# A nanobody against a bacterial DUF4242 domain-containing protein

This site asks one binder to satisfy several kinds of chemistry at once. A largely nonpolar helix carries charged residues near its ends, and the neighbouring loops mix hydrophobic side chains with exposed backbone. A nanobody has to cover the greasy surface without stranding polar groups.

The target is a bacterial DUF4242 domain-containing protein: MPRYLIERTFPDGLNLPMNDIGATALGGIIMRNAEKGVTWVQSFVSPDKSKSFCIYDSPSPEAIRSTAQKNSLPVDKITEVRVLDPYFYR

The starting nanobody is: QVQLVESGGGLVQPGGSLRLSCVDSRSLSDSIMLNWYRQAPGKERELVAALFPDGDTNYADSVKGRFTISRDNAKNTVYLQMRDLKPEDTAVYYCNLFNMSSLRDGPWGQGTQVTVSS

The predicted pose of the binder on its target:
Amino acid sequence: MPRYLIERTFPDGLNLPMNDIGATALGGIIMRNAEKGVTWVQSFVSPDKSKSFCIYDSPSPEAIRSTAQKNSLPVDKITEVRVLDPYFYR
Amino acid sequence: QVQLVESGGGLVQPGGSLRLSCVDSRSLSDSIMLNWYRQAPGKERELVAALFPDGDTNYADSVKGRFTISRDNAKNTVYLQMRDLKPEDTAVYYCNLFNMSSLRDGPWGQGTQVTVSS
Repeated sequence: MPRYLIERTFPDGLNLPMNDIGATALGGIIMRNAEKGVTWVQSFVSPDKSKSFCIYDSPSPEAIRSTAQKNSLPVDKITEVRVLDPYFYR
Repeated sequence: QVQLVESGGGLVQPGGSLRLSCVDSRSLSDSIMLNWYRQAPGKERELVAALFPDGDTNYADSVKGRFTISRDNAKNTVYLQMRDLKPEDTAVYYCNLFNMSSLRDGPWGQGTQVTVSS
């Protein structure tokens, strides 16, 4: 499965609560992603919370754009990437 | 200003029905997930129902088939229709708006008391 880096900008700042509300929202996102074979791997958020850098496994960048639109999430840029992990060199 | 006002709570007998309302002073956008939570004395707040922007719903197992969440955009109102009420449904019910496009928790209402007692 190809892997992608997705950059997103949140002008008002991302503030996903670490509680049942956040979990419900993420659950809905995960379910809608799965409809297109898109799997969330990990996300990184800038310190000012204005940007996120999300790693997804997906059959295509088009599937990522489609699920982002359905989830109401912004997409700035999608870049296909490969894993480079220090553990691989041990 | 954002202001959520809940109403429709009260005392009802087991098996009865109530419809809770939550009015937002602003227009509800297509990016808002709508939620009802409840908190009984001495217990943690729990999710009762969620309505996603695309119309998908999520209900607590204890209320499935008895409660229905809905929206009326013309009135900027979120509803919770409660049927076949049981004593264990007794709690303060809160509405909440969550912004999906920014993944931000939004405003909370003040709560409305629901008491189910014979």

All structures and binding outcomes here come from computation, and none is a laboratory measurement. Residues are numbered sequentially along each chain, without an antibody numbering scheme. Every change is made to the binder, on the best design so far, and judged against that design.

At the start, the binder's CDR1, CDR2 and framework lie along the target helix, while CDR3 reaches from the helix into the loops.

## CDR3 and its neighbours

Trial 1 changes Asp54 to Asn and Leu103 to Met, which basically pushes predicted binding far downward. Asp54, in CDR2, forms a salt bridge with target Arg32, and Leu103, in CDR3, nestles against target Leu14, Leu16 and Leu73. The variant has no reliable placement on the target. Lost charge or a more flexible hydrophobic side chain could each be responsible.

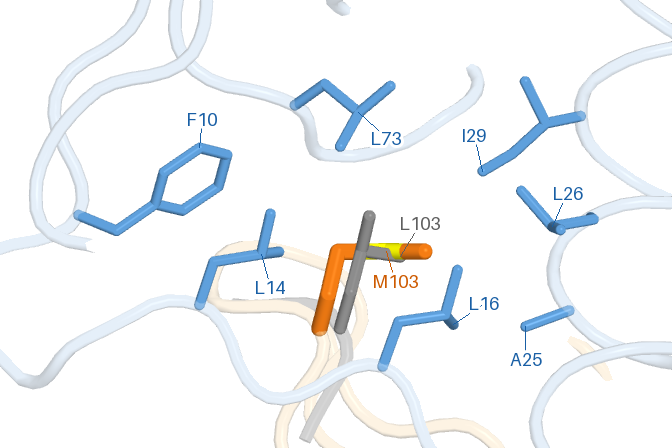
Leu103 to Met near target Phe10, Leu14, Leu16 and Leu73, with the old side chain gray, the new one orange and target residues blue. In every panel, a dashed line is a polar contact in that particular model; the text goes by what most predictions agree on, which may be fewer bonds.

Under trial 2, Ser101 to Thr with Arg104 to Gly, the modelled interaction is strongly disfavoured. Ser101 only grazes the target, whereas Arg104 hydrogen-bonds to the backbone of target Asp12 and Gly13 and leans on Asn15. Glycine offers no side chain for this and may loosen CDR3, though the threonine could also contribute. The binder's position becomes uncertain.

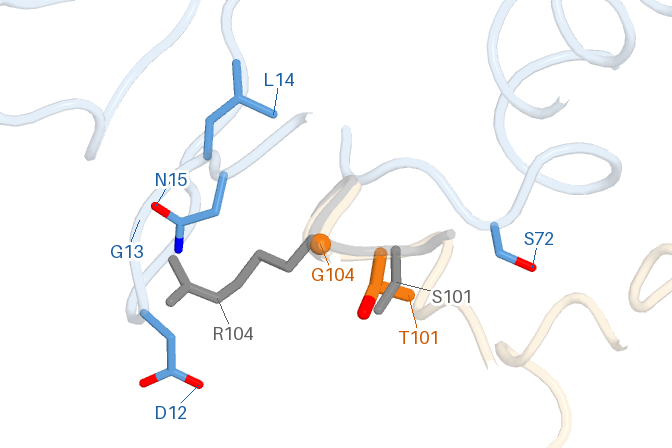
Arg104 to Gly and Ser101 to Thr, with target Asp12, Gly13, Asn15 and Ser72.

Following Asn99 to Asp in trial 3, the binder is predicted to bind about as strongly as before. Neither residue at this CDR3 position keeps a lasting target contact, which probably explains the tolerance. Binder Asp54 newly touches target Lys70, but the change is not kept.

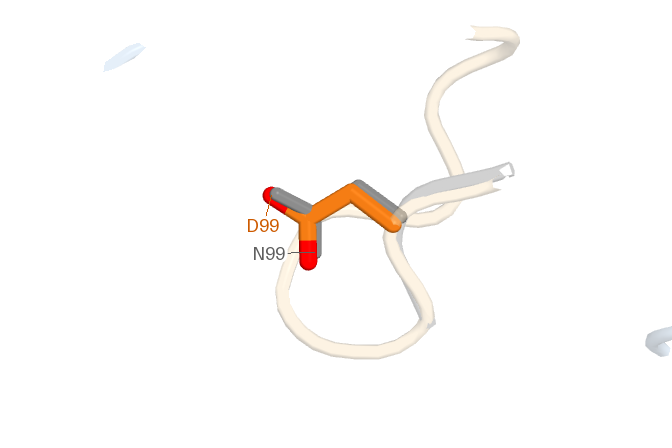
Asn99 to Asp, with no target residue near enough to be drawn.

Once trial 4 changes Ser31 to Leu and Phe98 to Leu, the expected grip is much looser. Ser31, in CDR1, just brushes target Ser72, while Phe98, in CDR3, covers target Pro17, Ile21 and Ala25. Leucine may underfill that patch or crowd the edge at position 31. No dependable complex emerges to distinguish these explanations.

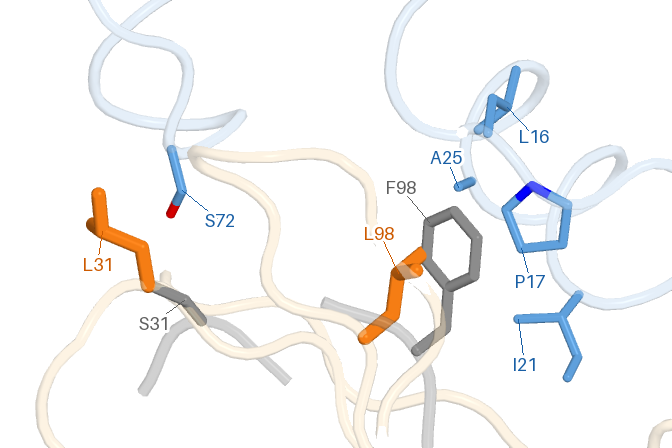
Phe98 to Leu and Ser31 to Leu, with target Pro17, Ile21, Ala25 and Ser72.

When trial 5 changes Met100 to Asp, predicted affinity falls sharply. Met100, in CDR3, rests against target Ile29, and the variant cannot be placed with confidence. A likely cost is that of shielding a carboxylate from water without a good partner for its charge.

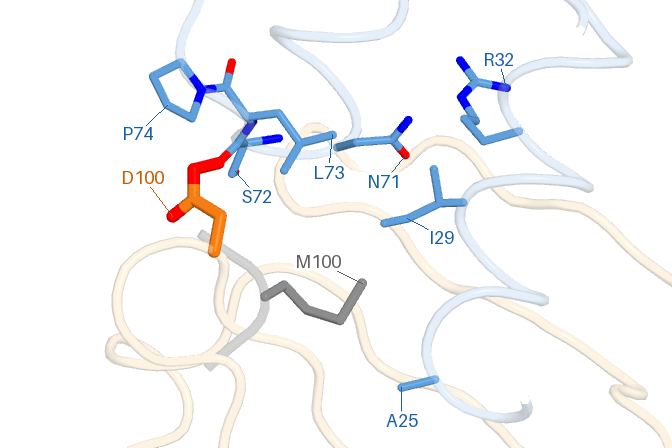
Met100 to Asp near target Ala25, Ile29, Asn71 and Ser72.

## CDR1 and CDR2 along the helix

In trial 6, Met33 to Phe with Asp105 to Thr seems, by prediction, to bind less strongly. Met33, in CDR1, lies over target Thr24 and Ala25, and Asp105, in CDR3, skims target Asn15, Pro17 and Ile21. A rigid ring may fit the helix less well than pliable methionine, but the placement is uncertain and neither change is isolated.

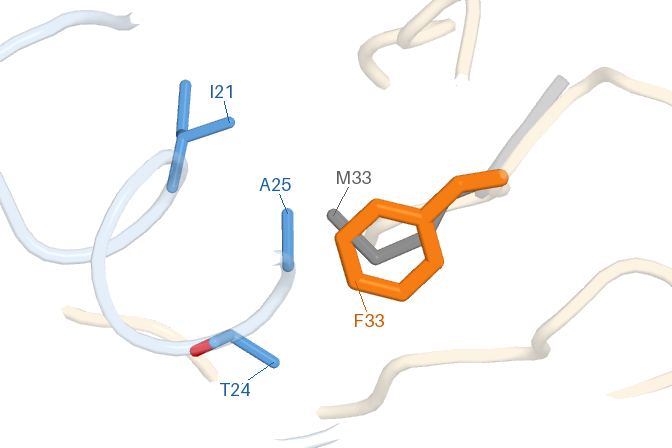
Met33 to Phe beside target Ile21, Thr24 and Ala25.

Trial 7, Ala50 to Ser with Phe52 to Leu, drives computed binding steeply downward. Both sit in CDR2, where Ala50 lightly touches target Thr24 and Phe52 lies against target Gly28 and Arg32. Glycine leaves a flat spot on a helix that a ring can cover, so leucine may be a poor substitute. The serine remains a suspect too, and the variant finds no convincing fit.

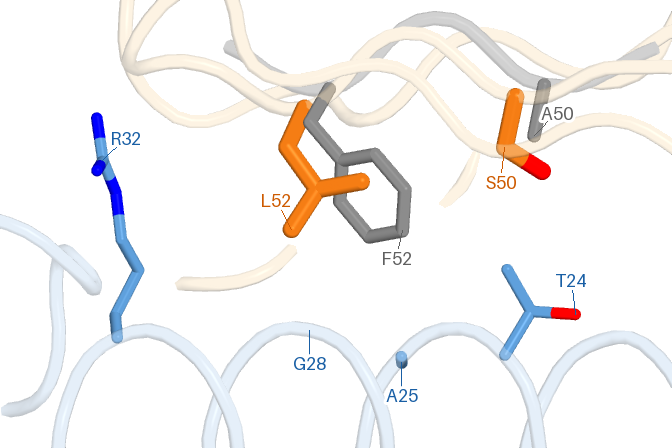
Phe52 to Leu and Ala50 to Ser, with target Thr24, Ala25, Gly28 and Arg32.

With Ile32 to Tyr and Asp56 to Thr in trial 8, the predicted interaction is favoured. Position 56, in CDR2, trades a salt bridge with target Arg32 for a hydrogen bond, while binder position 32, in CDR1, has no steady target contact before or after. One nearby carboxylate may be enough for the arginine, or the tyrosine may help indirectly. Both changes are carried forward.

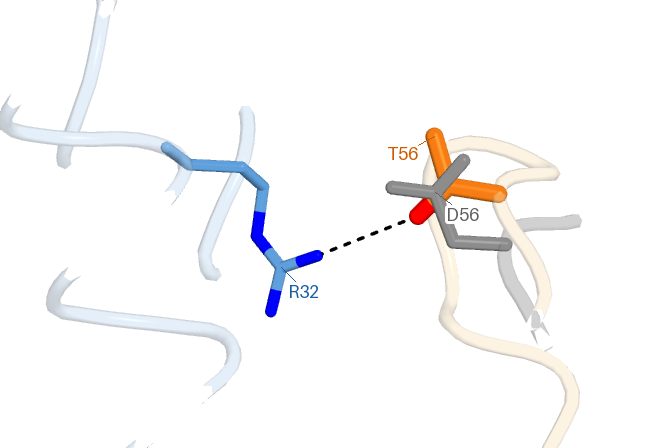
Asp56 to Thr beside target Arg32.

## The hydrophobic surfaces

After Leu103 to Ser in trial 9, the binder is predicted to bind more weakly. Serine hydrogen-bonds to the backbone of target Asp12, but leucine's hydrophobic contacts and its backbone bond to target Leu16 disappear. CDR3 rearranges, gaining contacts with target Leu14 and Asn15 while binder Arg104 loses its bonds to target Asp12 and Gly13. The leucine probably anchors this loop.

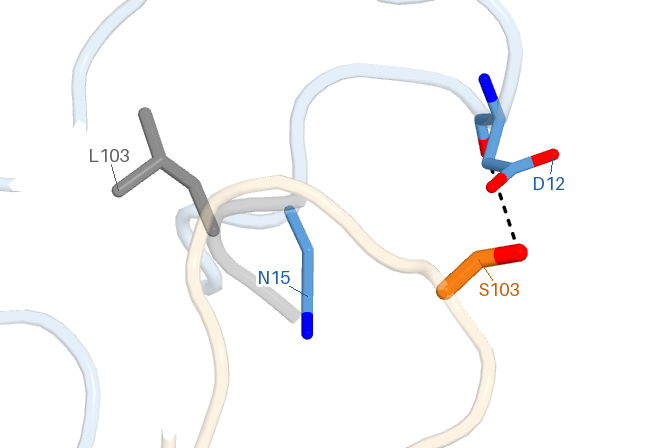
Leu103 to Ser near target Asp12 and Asn15, with the old binder laid onto the new pose.

Once trial 10 changes Phe52 to Trp, the modelled grip loosens. Tryptophan still meets target Gly28 and Arg32 and also reaches Ala25, which binder Met100 stops touching. The larger ring appears to displace a neighbour's contact.

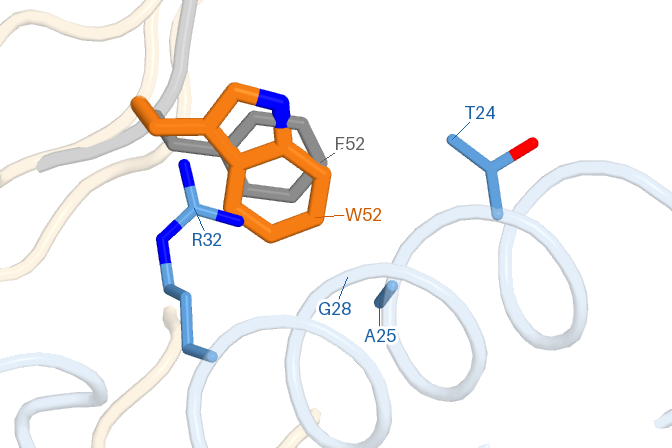
Phe52 to Trp over target Thr24, Ala25, Gly28 and Arg32.

When trial 11 changes Ala50 to Ile, expected affinity falls. A light touch on target Thr24 becomes full contact, but binder Asp105 comes away from target Ile21. The extra bulk may shift how the binder sits on the helix.

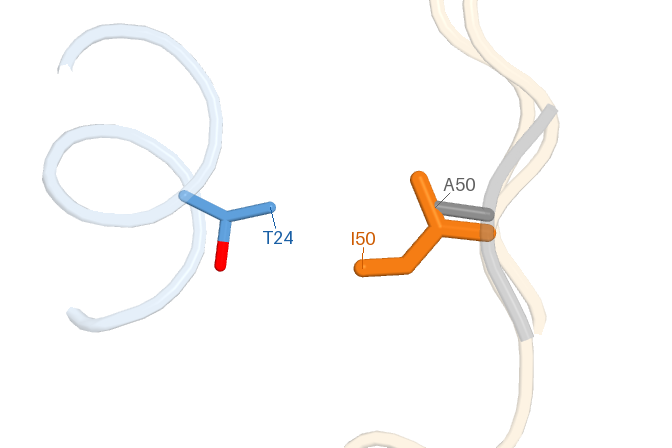
Ala50 to Ile against target Thr24.

In trial 12, Phe52 to Met with Phe98 to Ile appears to give far weaker predicted binding. The rings covering target Gly28 and the Pro17, Ile21 and Ala25 patch both go, and no trustworthy complex results. Hydrophobicity alone seems insufficient at one or both positions.

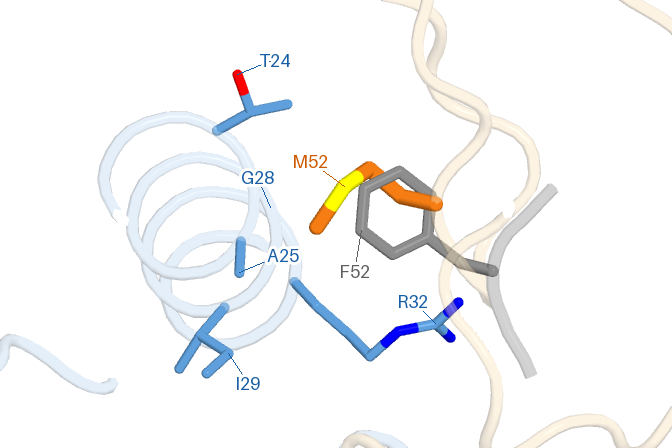
Phe52 to Met near target Thr24, Gly28, Ile29 and Arg32.

## Around target Arg32

Trial 13, Asp54 to Asn with Ser101 to Ile, sends predicted binding far downward. It removes the remaining salt bridge to target Arg32 and adds bulk where serine just skirts target Phe10, Ser72 and Pro74. Either could explain why the variant has no settled position.

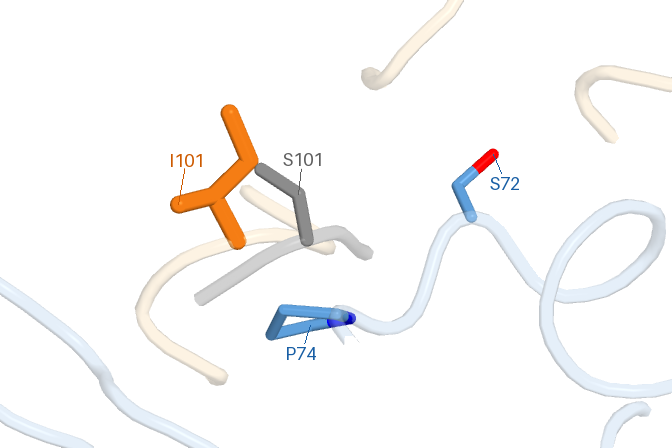
Ser101 to Ile near target Ser72 and Pro74, with the variant laid onto the earlier design's pose.

With Asp54 to Gln alone, in trial 14, the computed interaction is heavily disfavoured. Glutamine is longer and neutral, so it cannot reproduce the salt bridge to target Arg32, and the docking is unreliable. Either length or charge could matter.

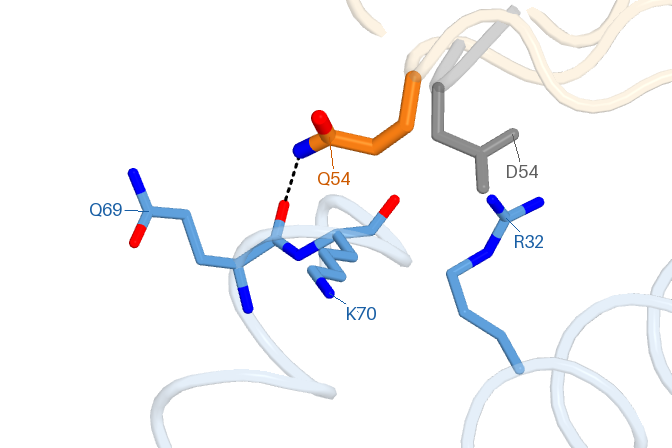
Asp54 to Gln near target Arg32, Gln69 and Lys70.

Following Asp54 to Asn alone, in trial 15, predicted binding is much weaker, again without a credible placement. Asparagine nearly matches aspartate in shape, which points to the charge facing target Arg32 as the important feature. This change could by itself account for trials 1 and 13, so they say little about Met103 or Ile101.

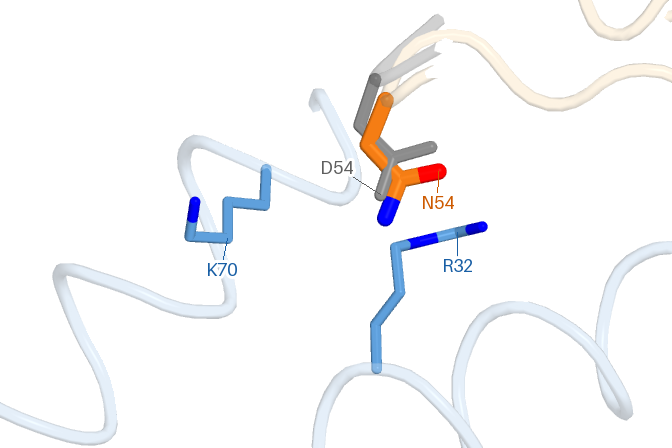
Asp54 to Asn near target Arg32 and Lys70.

## The flanks of CDR3

Once trial 16 changes Asn35 to Thr and Asp105 to Glu, the expected grip tightens. Glu105 keeps aspartate's contact with target Ile21 and adds a hydrogen bond to target Asn19, plausibly through its longer reach. Thr35, in CDR1, grazes target Ile21, where asparagine had no lasting contact.

Elsewhere, binder Met33 gains contact with target Ile21 as Trp108 loses it, and Tyr37 meets target Asp20. Binder Asp54 also comes near the like charge of target Glu35. Both changes are kept, and the credit cannot be divided between them.

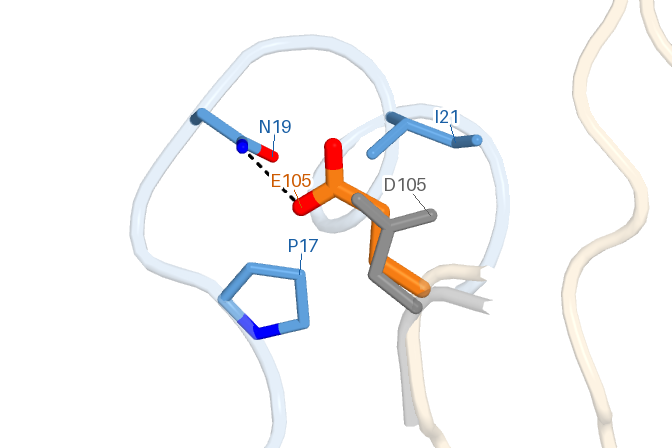
Asp105 to Glu with target Pro17, Asn19 and Ile21.

When trial 17 changes Met100 to Asn, predicted affinity rises, and the change is kept. Contact with target Ala25 and Ile29 gives way to a hydrogen bond to the backbone of target Asn71. Binder Leu103 now reaches target Phe10, and Trp108 returns to target Ile21 as Met33 and Asn96 leave it. A neutral amide can donate a hydrogen bond and carries no charge to bury, which may explain the contrast with aspartate in trial 5.

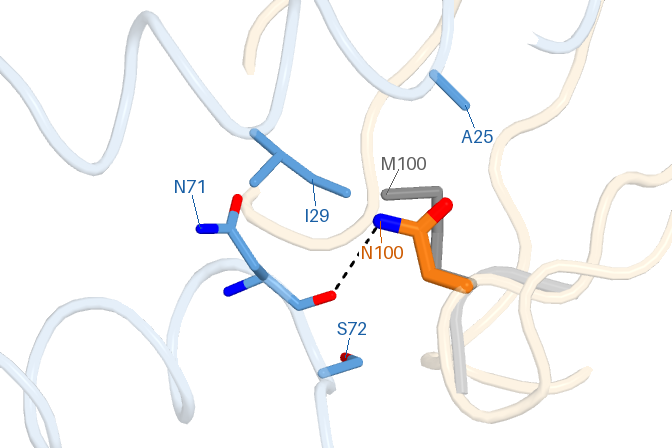
Met100 to Asn with target Ala25, Ile29, Asn71 and Ser72.

In trial 18, Arg104 to Tyr with Glu105 to Tyr seems to bind far less strongly in the model. The original pair hydrogen-bonds to target Asp12, Gly13 and Asn19. Two bulky rings probably cannot reproduce that arrangement, and the variant's placement is doubtful.

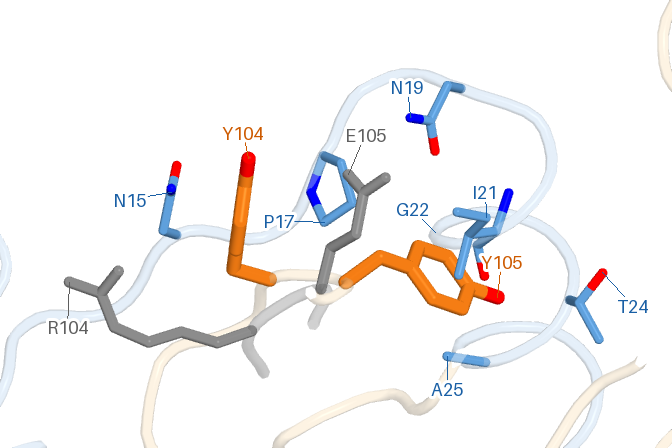
Glu105 to Tyr and Arg104 to Tyr near target Asn15, Pro17, Asn19 and Ile21, with the variant laid onto the earlier design's pose.

Trial 19, Ser31 to Leu with Asn100 to Phe, pushes expected binding sharply downward and yields no secure fit. Phenylalanine cannot make asparagine's bond to target Asn71 and may be too bulky here. However, Leu31, near target Ser72, also features in the large drop in trial 4 and could be responsible.

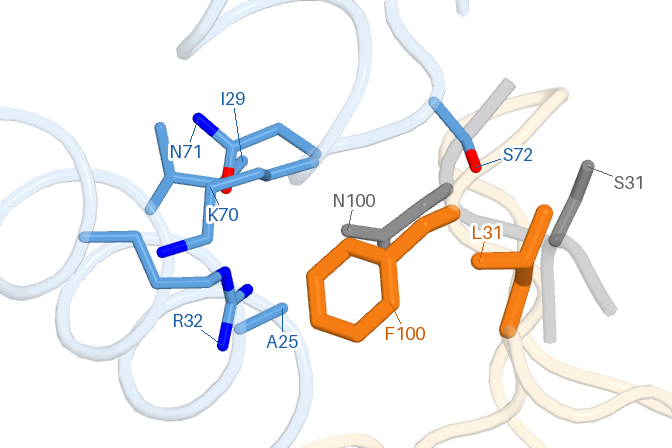
Asn100 to Phe and Ser31 to Leu, with target Ile29, Arg32, Asn71 and Ser72.

## The whole interface

The best design overall comes from trial 17 and carries Ile32 to Tyr, Asn35 to Thr, Asp56 to Thr, Met100 to Asn and Asp105 to Glu. It is predicted to bind far better than the start, with a confidently modelled interface.

Its sequence is: QVQLVESGGGLVQPGGSLRLSCVDSRSLSDSYMLTWYRQAPGKERELVAALFPDGTTNYADSVKGRFTISRDNAKNTVYLQMRDLKPEDTAVYYCNLFNNSSLREGPWGQGTQVTVSS

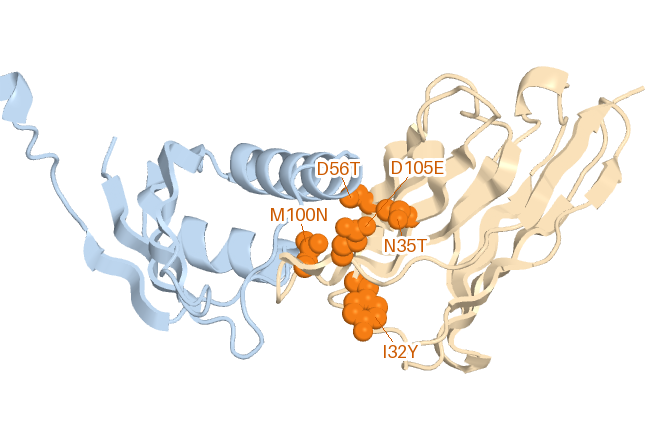
The whole final complex, with the target pale blue, the binder pale orange and side chains that differ from the start as orange spheres.

The predictions favour a negative charge at binder position 54, facing target Arg32, and a hydrophobic anchor such as Leu103 among target Phe10, Leu14, Leu16 and Leu73. Along the helix they favour Phe52 over target Gly28 and a small Ala50. Phe98 and Met33 also cover the helix, though neither is tested alone. Framework Tyr37, Leu47 and Trp108 extend that surface, and Arg45 forms a salt bridge with target Asp20.

At the edges, the modelled preference is for well-placed hydrogen bonds. Binder Asn100 meets target Asn71, and Ser101 pairs backbones with target Ser72. Binder Arg104 holds target Asp12 and Gly13, Glu105 reaches target Asn19, and Thr56 meets target Arg32.

The clearest predicted liabilities are a neutral residue at 54, aspartate at 100, serine at 103, and added bulk such as Ile50 or Trp52. Paired changes also counsel caution about replacing Phe52, Phe98 or Arg104, and about leucine at 31.